# Design review: an antibody Fv against a bacterial phosphotyrosine protein phosphatase I domain-containing protein

The target is a bacterial phosphotyrosine protein phosphatase I domain-containing protein.

Target sequence (residues unprefixed): MKVLFVCTANKLRSPTAEDVFKDYPGVKAVSAGTDAEAPRPLTKELVASADLIFAMEPHHRDRIRKKYKQRPADARIITLHIPDEYERGDPALVALLKEKVEPRLVGSSTIP

Starting Fv (heavy chain H:, light chain L:, each numbered sequentially): VH: QITLKESGPTLVKPTQTLTLTCTFSGFSLNTDGIQISWIRQPPGKALEWLASISSDDGKDYNPSLKSRLTVTKDTSKNQVVLTMTNMDPVDTATYYCARLTLIGLDYWGQGTLVTVSS VL: DIQMTQSPSSLSTSVGDRVTITCRASQDISKYLAWYQQKPGKAPKLLIYDASKLQSGVASRFSGSGSGTDFTFTISSLQPEDVATYFCQQYNNYELTFGQGTKLEIK

Computed backbone of the complex, before any changes:
């Protein structure tokens, strides 16, 4: 299952999420930024190939919806509502990511 | 238990605007990953997706019908409303609302037949 | 859009027979394919999701397989209550599209 984490700069929140979930069973975690200058800029290939997309904030989801015609249905694009207030690897951010993301990773047989 | 029900007029004249309401229970549209979709089926024909609306008010429309469609929600009432303008006899169909999740359209309303005739 | 093509469009067979219906997508939809049963005058009912996973409460005689562009739906032993129209639907992207349906009858 390919999981894509999206924030603006791809330096703090989305790389933390990638690190937290890279070893999660059955998950291939990747992160990207909406900023063109991000270490991994968001691309149509990343969006189209993702099984789940986790956007940190609503404006990241809105950017995906506006820019990419080949994208998952909104049911597979989850907004985490995690503000830009954390350093990379912050234990509070890690705990929040686990709380919000893990329930959505238990496979398609589980409905929130 | 999860239920959805369509309500609105069953007869509409050509050029009029159709307004349908989906009332649902057993879940909330406040939950990310859940959408309400509108689908229609002309008598004896294939199903056609019309529109979807998500908890964050994200809206998607069938591109061939987008200029005629509007979908809105009232989360406090557990309702979603579809508006379709400039109705024509070819729009005669059973209209469904359904819940869209990670596993597809898992719960459907019973449908309402809308006949477009002068 | 992603076009879904079902085969056959209709099928008449006997109780106890194995039924096979195919669905082809015009582009790769991964496993994001569902199969529905629709009885006359009724709303569709979800049977299979993620190409092969059985929805809760659905009889084990129903199964699905495939990924990418080619998908198969199977009823291992047809029962009288299985008379219905069956159709596939992709949800790989937001623009949901349906197969035209297969009308299943008992001869």
């Amino acid at each position: 299952m390919k999981v894509l984490f999206v924030c603006t700069a791809n330096k703090l929140r989305s790389p933390t999420a990638e690190d937290v979930f890279k070893d999660y069973p059955g998950v291939k975690a990747v992160s990207a930024g909406t900023d063109a200058e991000a270490p991994r800029p968001l691309t149509k290939e990343l969006v189209a190939s993702a099984d789940l997309i986790f956007a940190m904030e609503p404006h990241h989801r809105d950017r995906i919806r506006k820019k990419y015609k080949q994208r998952p249905a909104d049911a597979r694009i989850i907004t985490l509502h995690i503000p830009d207030e954390y350093e990379r690897g912050d234990p509070a951010l890690v705990a929040l990511l686990k709380e919000k993301v893990e329930p959505r990773l238990v496979g398609s047989s589980t409905i929130p | 238990q999860i239920t959805l029900k369509e309500s609105g007029p069953t007869l509409v004249k050509p050029t009029q605007t159709l307004t349908l309401t989906c009332t649902f229970s057993g879940f909330s549209l406040n939950t990310d990953g859940i959408q309400i979709s509108w689908i229609r089926q002309p008598p004896g024909k294939a199903l056609e997706w019309l529109a979807s609306i998500s908890s964050d008010d994200g809206k998607d429309y069938n591109p061939s019908l987008k200029s005629r469609l509007t979908v809105t929600k009232d989360t406090s009432k557990n309702q979603v409303v579809l508006t379709m303008t400039n109705m024509d006899p070819v729009d005669t169909a059973t209209y469904y609302c359904a819940r869209l999740t990670l596993i597809g359209l898992d719960y459907w309303g019973q449908g309402t037949l809308v006949t477009v005739s002068s | 859009d992603i076009q879904m093509t079902q085969s056959p469009s209709s099928l008449s067979t006997s109780v106890g027979d194995r039924v096979t219906i195919t669905c082809r997508a015009s582009q790769d939809i991964s496993k994001y394919l569902a199969w529905y049963q629709q009885k006359p005058g009724k709303a569709p009912k979800l049977l299979i999701y993620d190409a092969s996973k059985l929805q809760s409460g659905v009889a084990s005689r129903f199964s699905g397989s495939g990924s990418g562009t080619d998908f198969t739906f199977t009823i291992s032993s047809l029962q009288p209550e299985d008379v219905a129209t069956y159709f596939c639907q992709q949800y790989n992207n937001y623009e949901l599209t349906f197969g035209q349906g297969t009308k299943l009858e008992i001869k």

All structures and binding effects described here are computed, and none is measured.

## Step 1: H:T101Y

H:T101Y ranks far worse than the starting design, which remains the current lead. In CDR-H3, H:Thr101 rests against the target's Ile111, whereas the tyrosine variant cannot be placed reliably. The site may lack room for an aromatic ring.

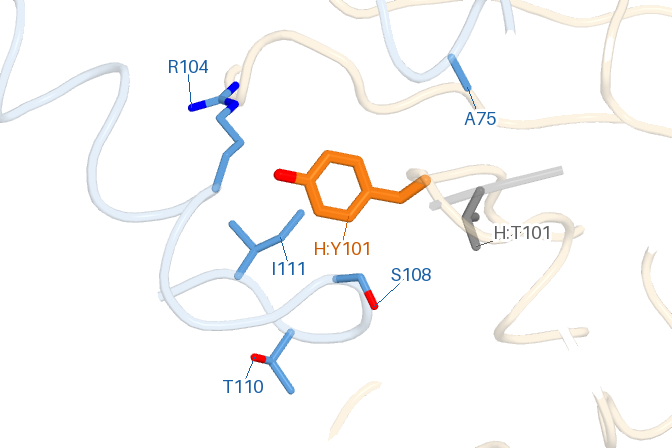
H:T101Y is shown with the old side chain gray, the new one orange, and target residues including Arg104, Ser108 and Ile111 blue. Here and below, any dashes link polar atoms that lie close in one sampled model; the description keeps to bonds found in a majority of the models.

## Step 2: H:I103K

H:I103K is predicted to be neutral and is not kept. H:Ile103 in CDR-H3 has no stable target contact, and lysine only grazes Ser109, finding no partner for its charge. H:Thr31 loses contact with Pro112 at no evident cost.

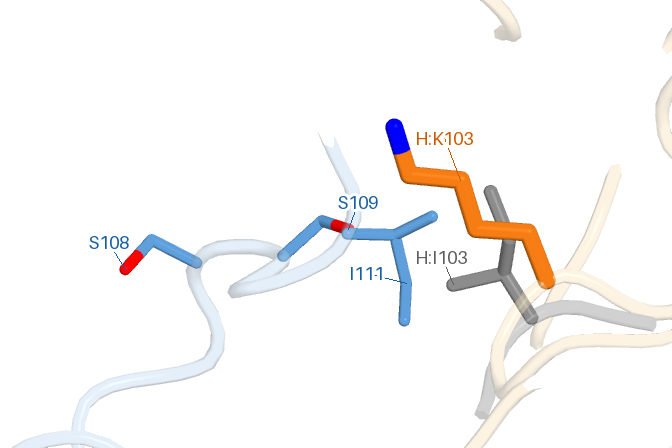
H:I103K is shown with target Ser108, Ser109 and Ile111.

## Step 3: L:Y94R

Predicted affinity falls with L:Y94R, so tyrosine stays. L:Tyr94 in CDR-L3 lies against Arg71, and its replacement leaves the binding geometry uncertain. Repulsion between the new arginine and Arg71 is a plausible cause.

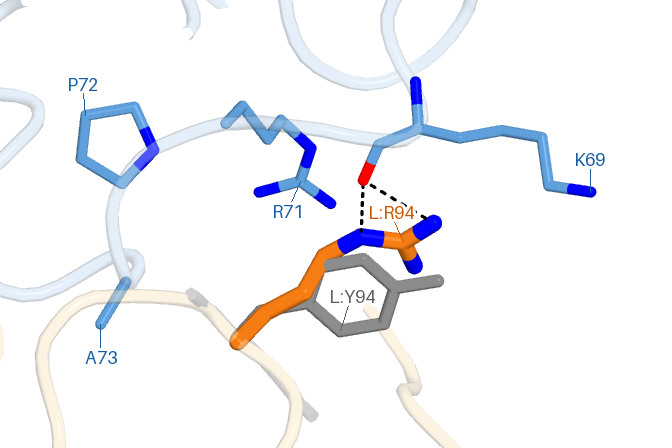
L:Y94R appears beside target Lys69, Arg71, Pro72 and Ala73.

## Step 4: L:Y49R

L:Y49R ranks about level with the current lead and is set aside. The framework tyrosine contacts Ser109, while arginine finds no lasting partner. Elsewhere, H:Ser54 gains a hydrogen bond and packing with Asp74, which may offset the loss.

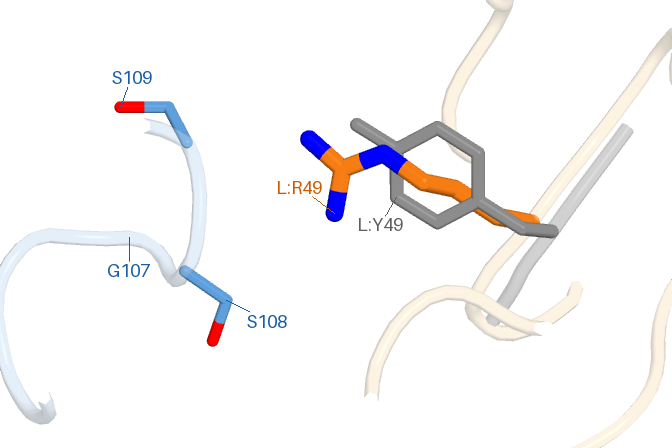
L:Y49R is drawn with target Gly107, Ser108 and Ser109.

## Step 5: H:R99W

H:R99W is predicted to impair binding and is dropped. H:Arg99 in CDR-H3 only brushes Ile111, while tryptophan settles against Pro112. Arg76 gains a backbone hydrogen bond with H:Leu102 and a salt bridge with L:Asp50, but loses its bond to the L:Asn92 backbone, and H:Thr101 leaves Ile111. The bulky ring seems to displace more useful contacts than it creates.

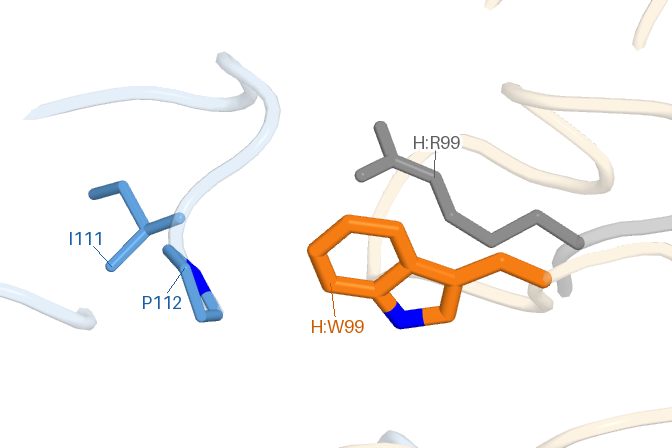
H:R99W is shown with target Ile111 and Pro112.

## Step 6: L:N93T

L:N93T ranks better and becomes the current lead. Both residues at this CDR-L3 position skim the loop from Gln70 to Ala73, though threonine drops a faint contact with Arg76. The gains lie elsewhere: H:Asp32 hydrogen-bonds to the Thr79 backbone, and H:Ser54 nestles against Asp74 with a hydrogen bond. The β-branched threonine may steady its loop, but its own contacts do not explain the result.

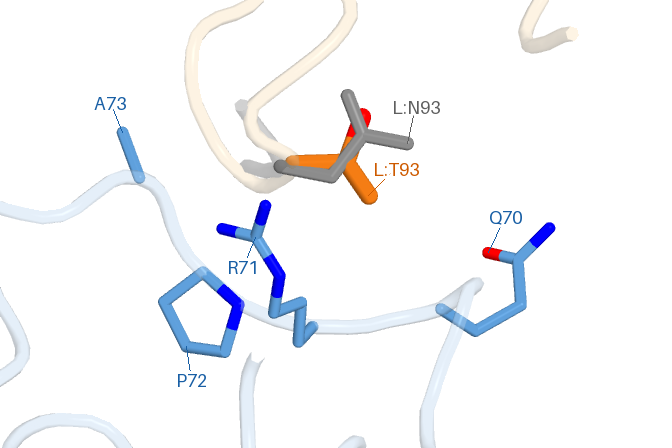
L:N93T appears with target Gln70, Arg71, Pro72 and Ala73.

## Step 7: H:G58A

Predicted binding is essentially unchanged by H:G58A, and glycine stays. H:Gly58 in CDR-H2 makes glancing contact with Arg65 and Asp74, while alanine sits more closely against Arg65. A methyl group appears to fit without adding much.

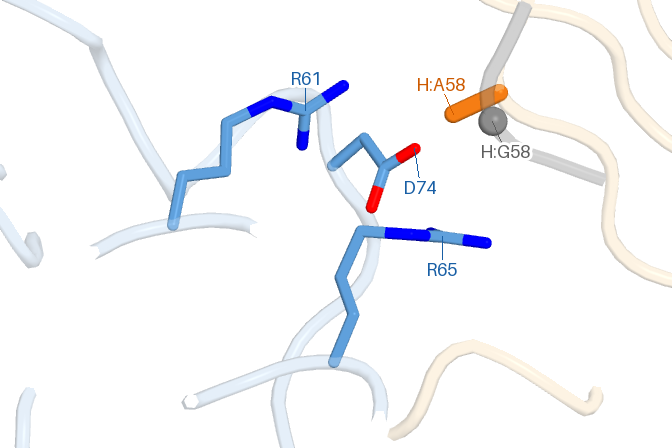
H:G58A is drawn with target Arg61, Arg65 and Asp74.

## Step 8: H:S54I

H:S54I is predicted to be deleterious and is rejected. Isoleucine at this CDR-H2 position still touches Asp74 but lacks the hydroxyl that lets serine hydrogen-bond to it. H:Gln35 also loses its bond to the Asp74 backbone. New CDR-H3 contacts with Ala75 and Ser109 apparently cannot compensate for placing a hydrocarbon beside a carboxylate.

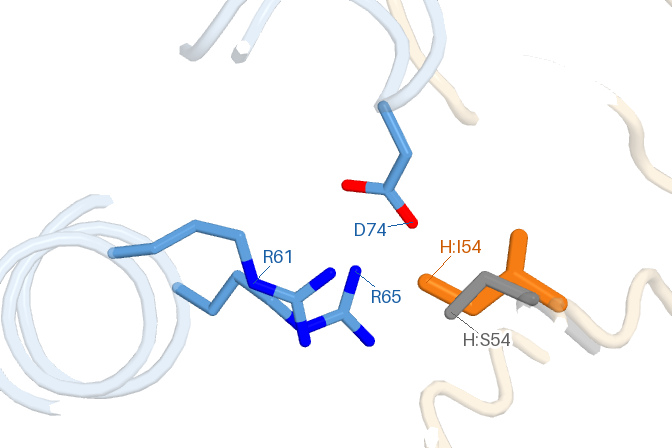
H:S54I is shown with target Arg61, Arg65 and Asp74.

## Step 9: H:L102E

With H:L102E, predicted binding is far weaker, and the current lead stands. H:Leu102 in CDR-H3 lightly contacts Ala75 and Ser109, while glutamate leans on Ser109. H:Asp56 gains a salt bridge to Arg65, but H:Asp32 and H:Gln35 lose their bonds to the Thr79 and Asp74 backbones, and H:Ser54 loses packing with Asp74. A negative charge here may be costly to bury and may unsettle neighboring loops.

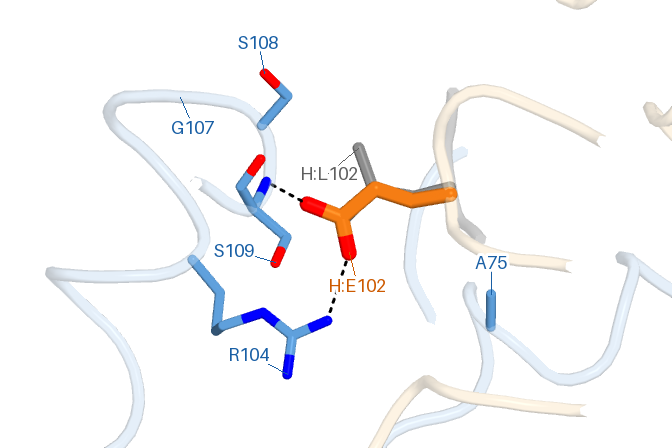
H:L102E appears among target residues including Ala75, Arg104 and Ser109.

## Step 10: H:K59D

H:K59D leaves the ranking about the same and is not adopted. This CDR-H2 residue hydrogen-bonds to Arg65 through its backbone both before and after, which probably explains why charge reversal is tolerated. The H:Asp32 bond to Thr79 and the L:Tyr94 contact with Ala73 disappear without a clear penalty.

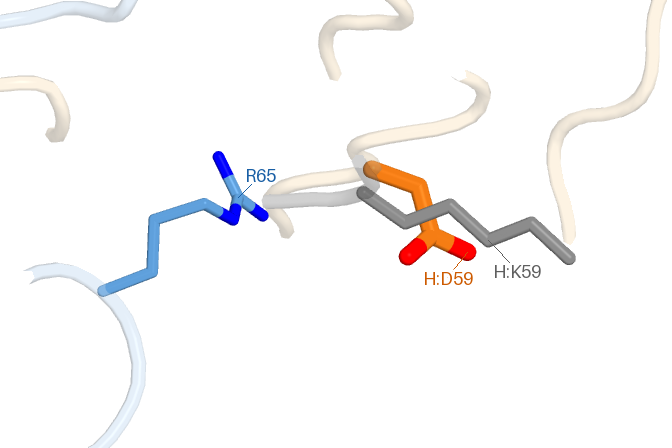
H:K59D is drawn with target Arg65.

## Step 11: H:T31E + L:Y91V

H:T31E + L:Y91V ranks worse, and neither mutation is kept. In CDR-H1, glutamate retains only a trace of threonine's packing against Pro112. In CDR-L3, tyrosine grazes Arg76, and valine grazes both Arg76 and Ala73. L:Asn92 gains a backbone bond with Ala73, but Asp74 loses its hydrogen bonds to H:Gln35 and H:Ser54. That loss may explain the decline, though neither mutation can be singled out.

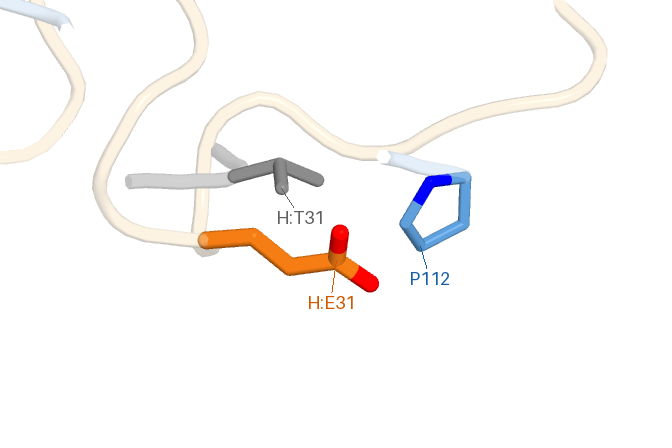
H:T31E is shown with target Pro112.

## Step 12: H:L102I + L:Y32H

Predicted affinity rises with H:L102I + L:Y32H, and both join L:N93T in the current lead. Where leucine only brushes Ala75 and Ser109, H:Ile102 fits against Leu52 and Arg76. In CDR-L1, L:His32 preserves tyrosine's hydrogen bond to Asp51 and its packing with Asp51 and Arg76, and adds a hydrogen bond to Arg76.

Packing also forms between H:Gln35 and Ala75, H:Ile103 and Ile111, and L:Thr93 and Gln70. Isoleucine's branching may suit the surface at Leu52, while histidine can both donate and accept hydrogen bonds beside an acid and a base. The mutations arrive together, so their separate contributions are unknown.

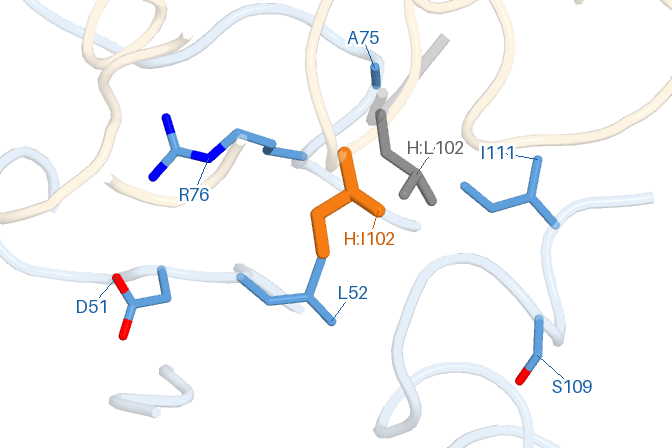
H:L102I appears among target residues including Asp51, Leu52, Ala75 and Arg76.

## Step 13: H:S54M

H:S54M weakens predicted binding, so serine stays. Like isoleucine, methionine keeps contact with Asp74 but forfeits the hydrogen bond. H:Asp32 also leaves Ile78 and Thr79 for a bond to His81. Both replacements suggest that this position needs a small polar side chain.

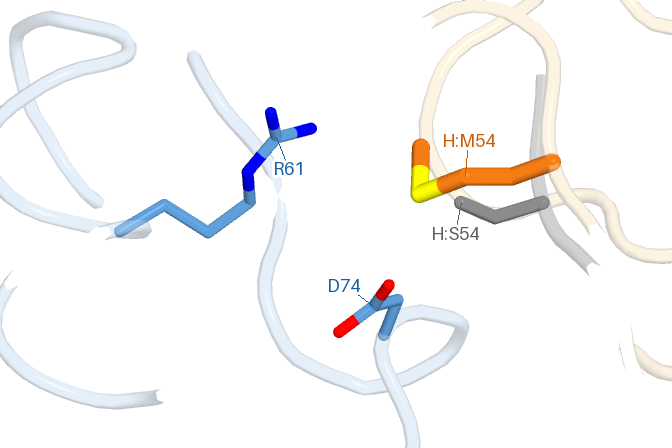
H:S54M is drawn with target Arg61 and Asp74.

## Step 14: H:S54M + L:Y91N

H:S54M + L:Y91N ranks far worse and is discarded. Methionine again lacks the Asp74 hydrogen bond, while L:Asn91 retains tyrosine's backbone bond to Arg76. H:Asp32 loses its contacts with Ile78, Thr79 and Arg104, although the light chain gains bonds to Asp51 and Ala73. The drop exceeds that of H:S54M alone, suggesting that L:Y91N adds a cost in this combination.

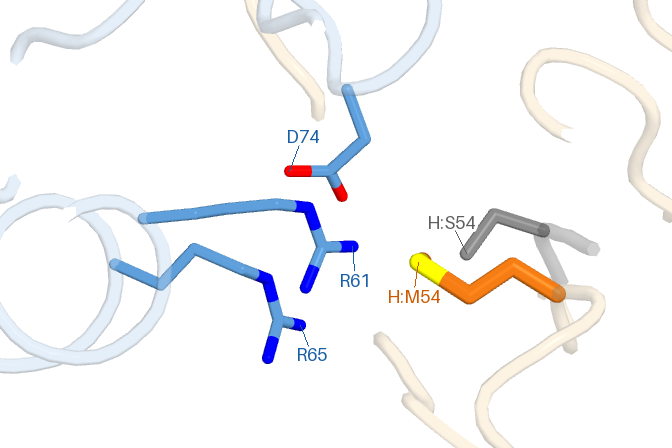
H:S54M is shown with target Arg61, Arg65 and Asp74.

## Step 15: H:G58A + H:D60S

Predicted affinity falls sharply with H:G58A + H:D60S, and the current lead is retained. In CDR-H2, H:Gly58 makes only slight contacts, but H:Asp60 forms salt bridges with Arg65 and Arg71. The variant yields no dependable model of the complex. Because H:G58A alone is neutral on an earlier lead, losing the carboxylate is the likelier cause.

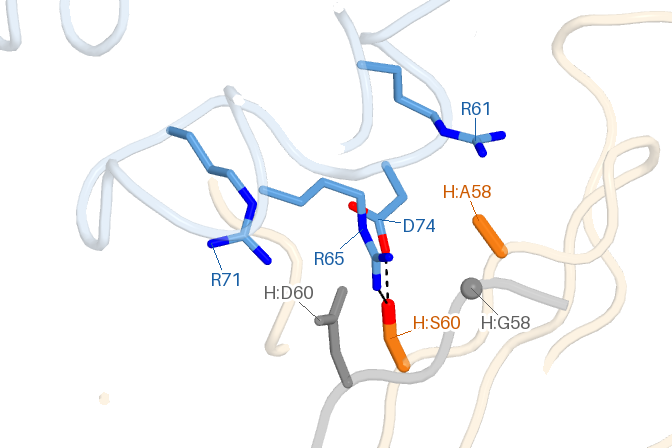
H:G58A + H:D60S appears with target Arg61, Arg65, Arg71 and Asp74.

## Step 16: L:Y94W

L:Y94W is predicted to be neutral and is not carried forward. Tryptophan preserves tyrosine's backbone bond with Arg71 and its packing against Arg71 and Ala73, and adds a hydrogen bond to the Lys69 backbone. Lost contacts between H:Ile103 and Ile111 and between L:Thr93 and Gln70 may cancel that gain.

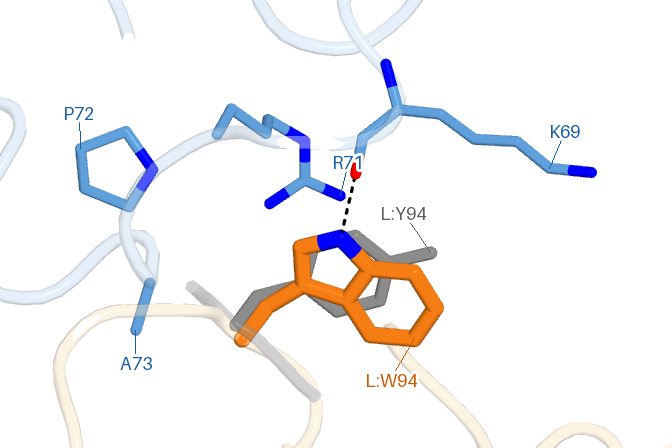
L:Y94W is drawn with target Lys69, Arg71, Pro72 and Ala73.

## The final design

The best design comes from step 12 and carries H:L102I + L:Y32H + L:N93T. It ranks far better than the start, and its interface is modelled with confidence.

Final Fv: VH: QITLKESGPTLVKPTQTLTLTCTFSGFSLNTDGIQISWIRQPPGKALEWLASISSDDGKDYNPSLKSRLTVTKDTSKNQVVLTMTNMDPVDTATYYCARLTIIGLDYWGQGTLVTVSS VL: DIQMTQSPSSLSTSVGDRVTITCRASQDISKHLAWYQQKPGKAPKLLIYDASKLQSGVASRFSGSGSGTDFTFTISSLQPEDVATYFCQQYNTYELTFGQGTKLEIK

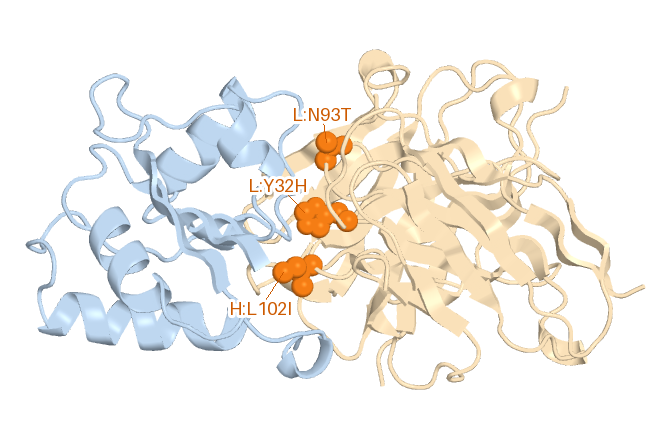
The final complex is shown with the target pale blue, the binder pale orange, and side chains that differ from the start as orange spheres.

## What this target wants from a binder

The predictions favor close polar pairing with the target loop from Gln70 to Arg76 and its neighbors. That means an acid at H:60 for Arg65 and Arg71, a small hydrogen-bonding residue at H:54 for Asp74, and an aromatic ring at L:94 against Arg71. H:Asp32, H:Gln35 and H:Asp56 supply further polar contacts, though no mutation tests them.

Around Arg76, the preferred combination is hydrophobic H:Ile102 with hydrogen-bonding L:His32, supported by the backbones of L:Tyr91 and L:Asn92. Compact threonines are favored at L:93 and at H:101, which faces Ile111.

The predictions argue against large aromatics at H:99 and H:101, an acid at H:102, arginine at L:94, larger hydrophobic residues at H:54 and, probably, removing the charge at H:60. Replacing L:Tyr91 also warrants caution, although it is tested only in pairs. An added contact often brings no predicted gain when it costs existing ones.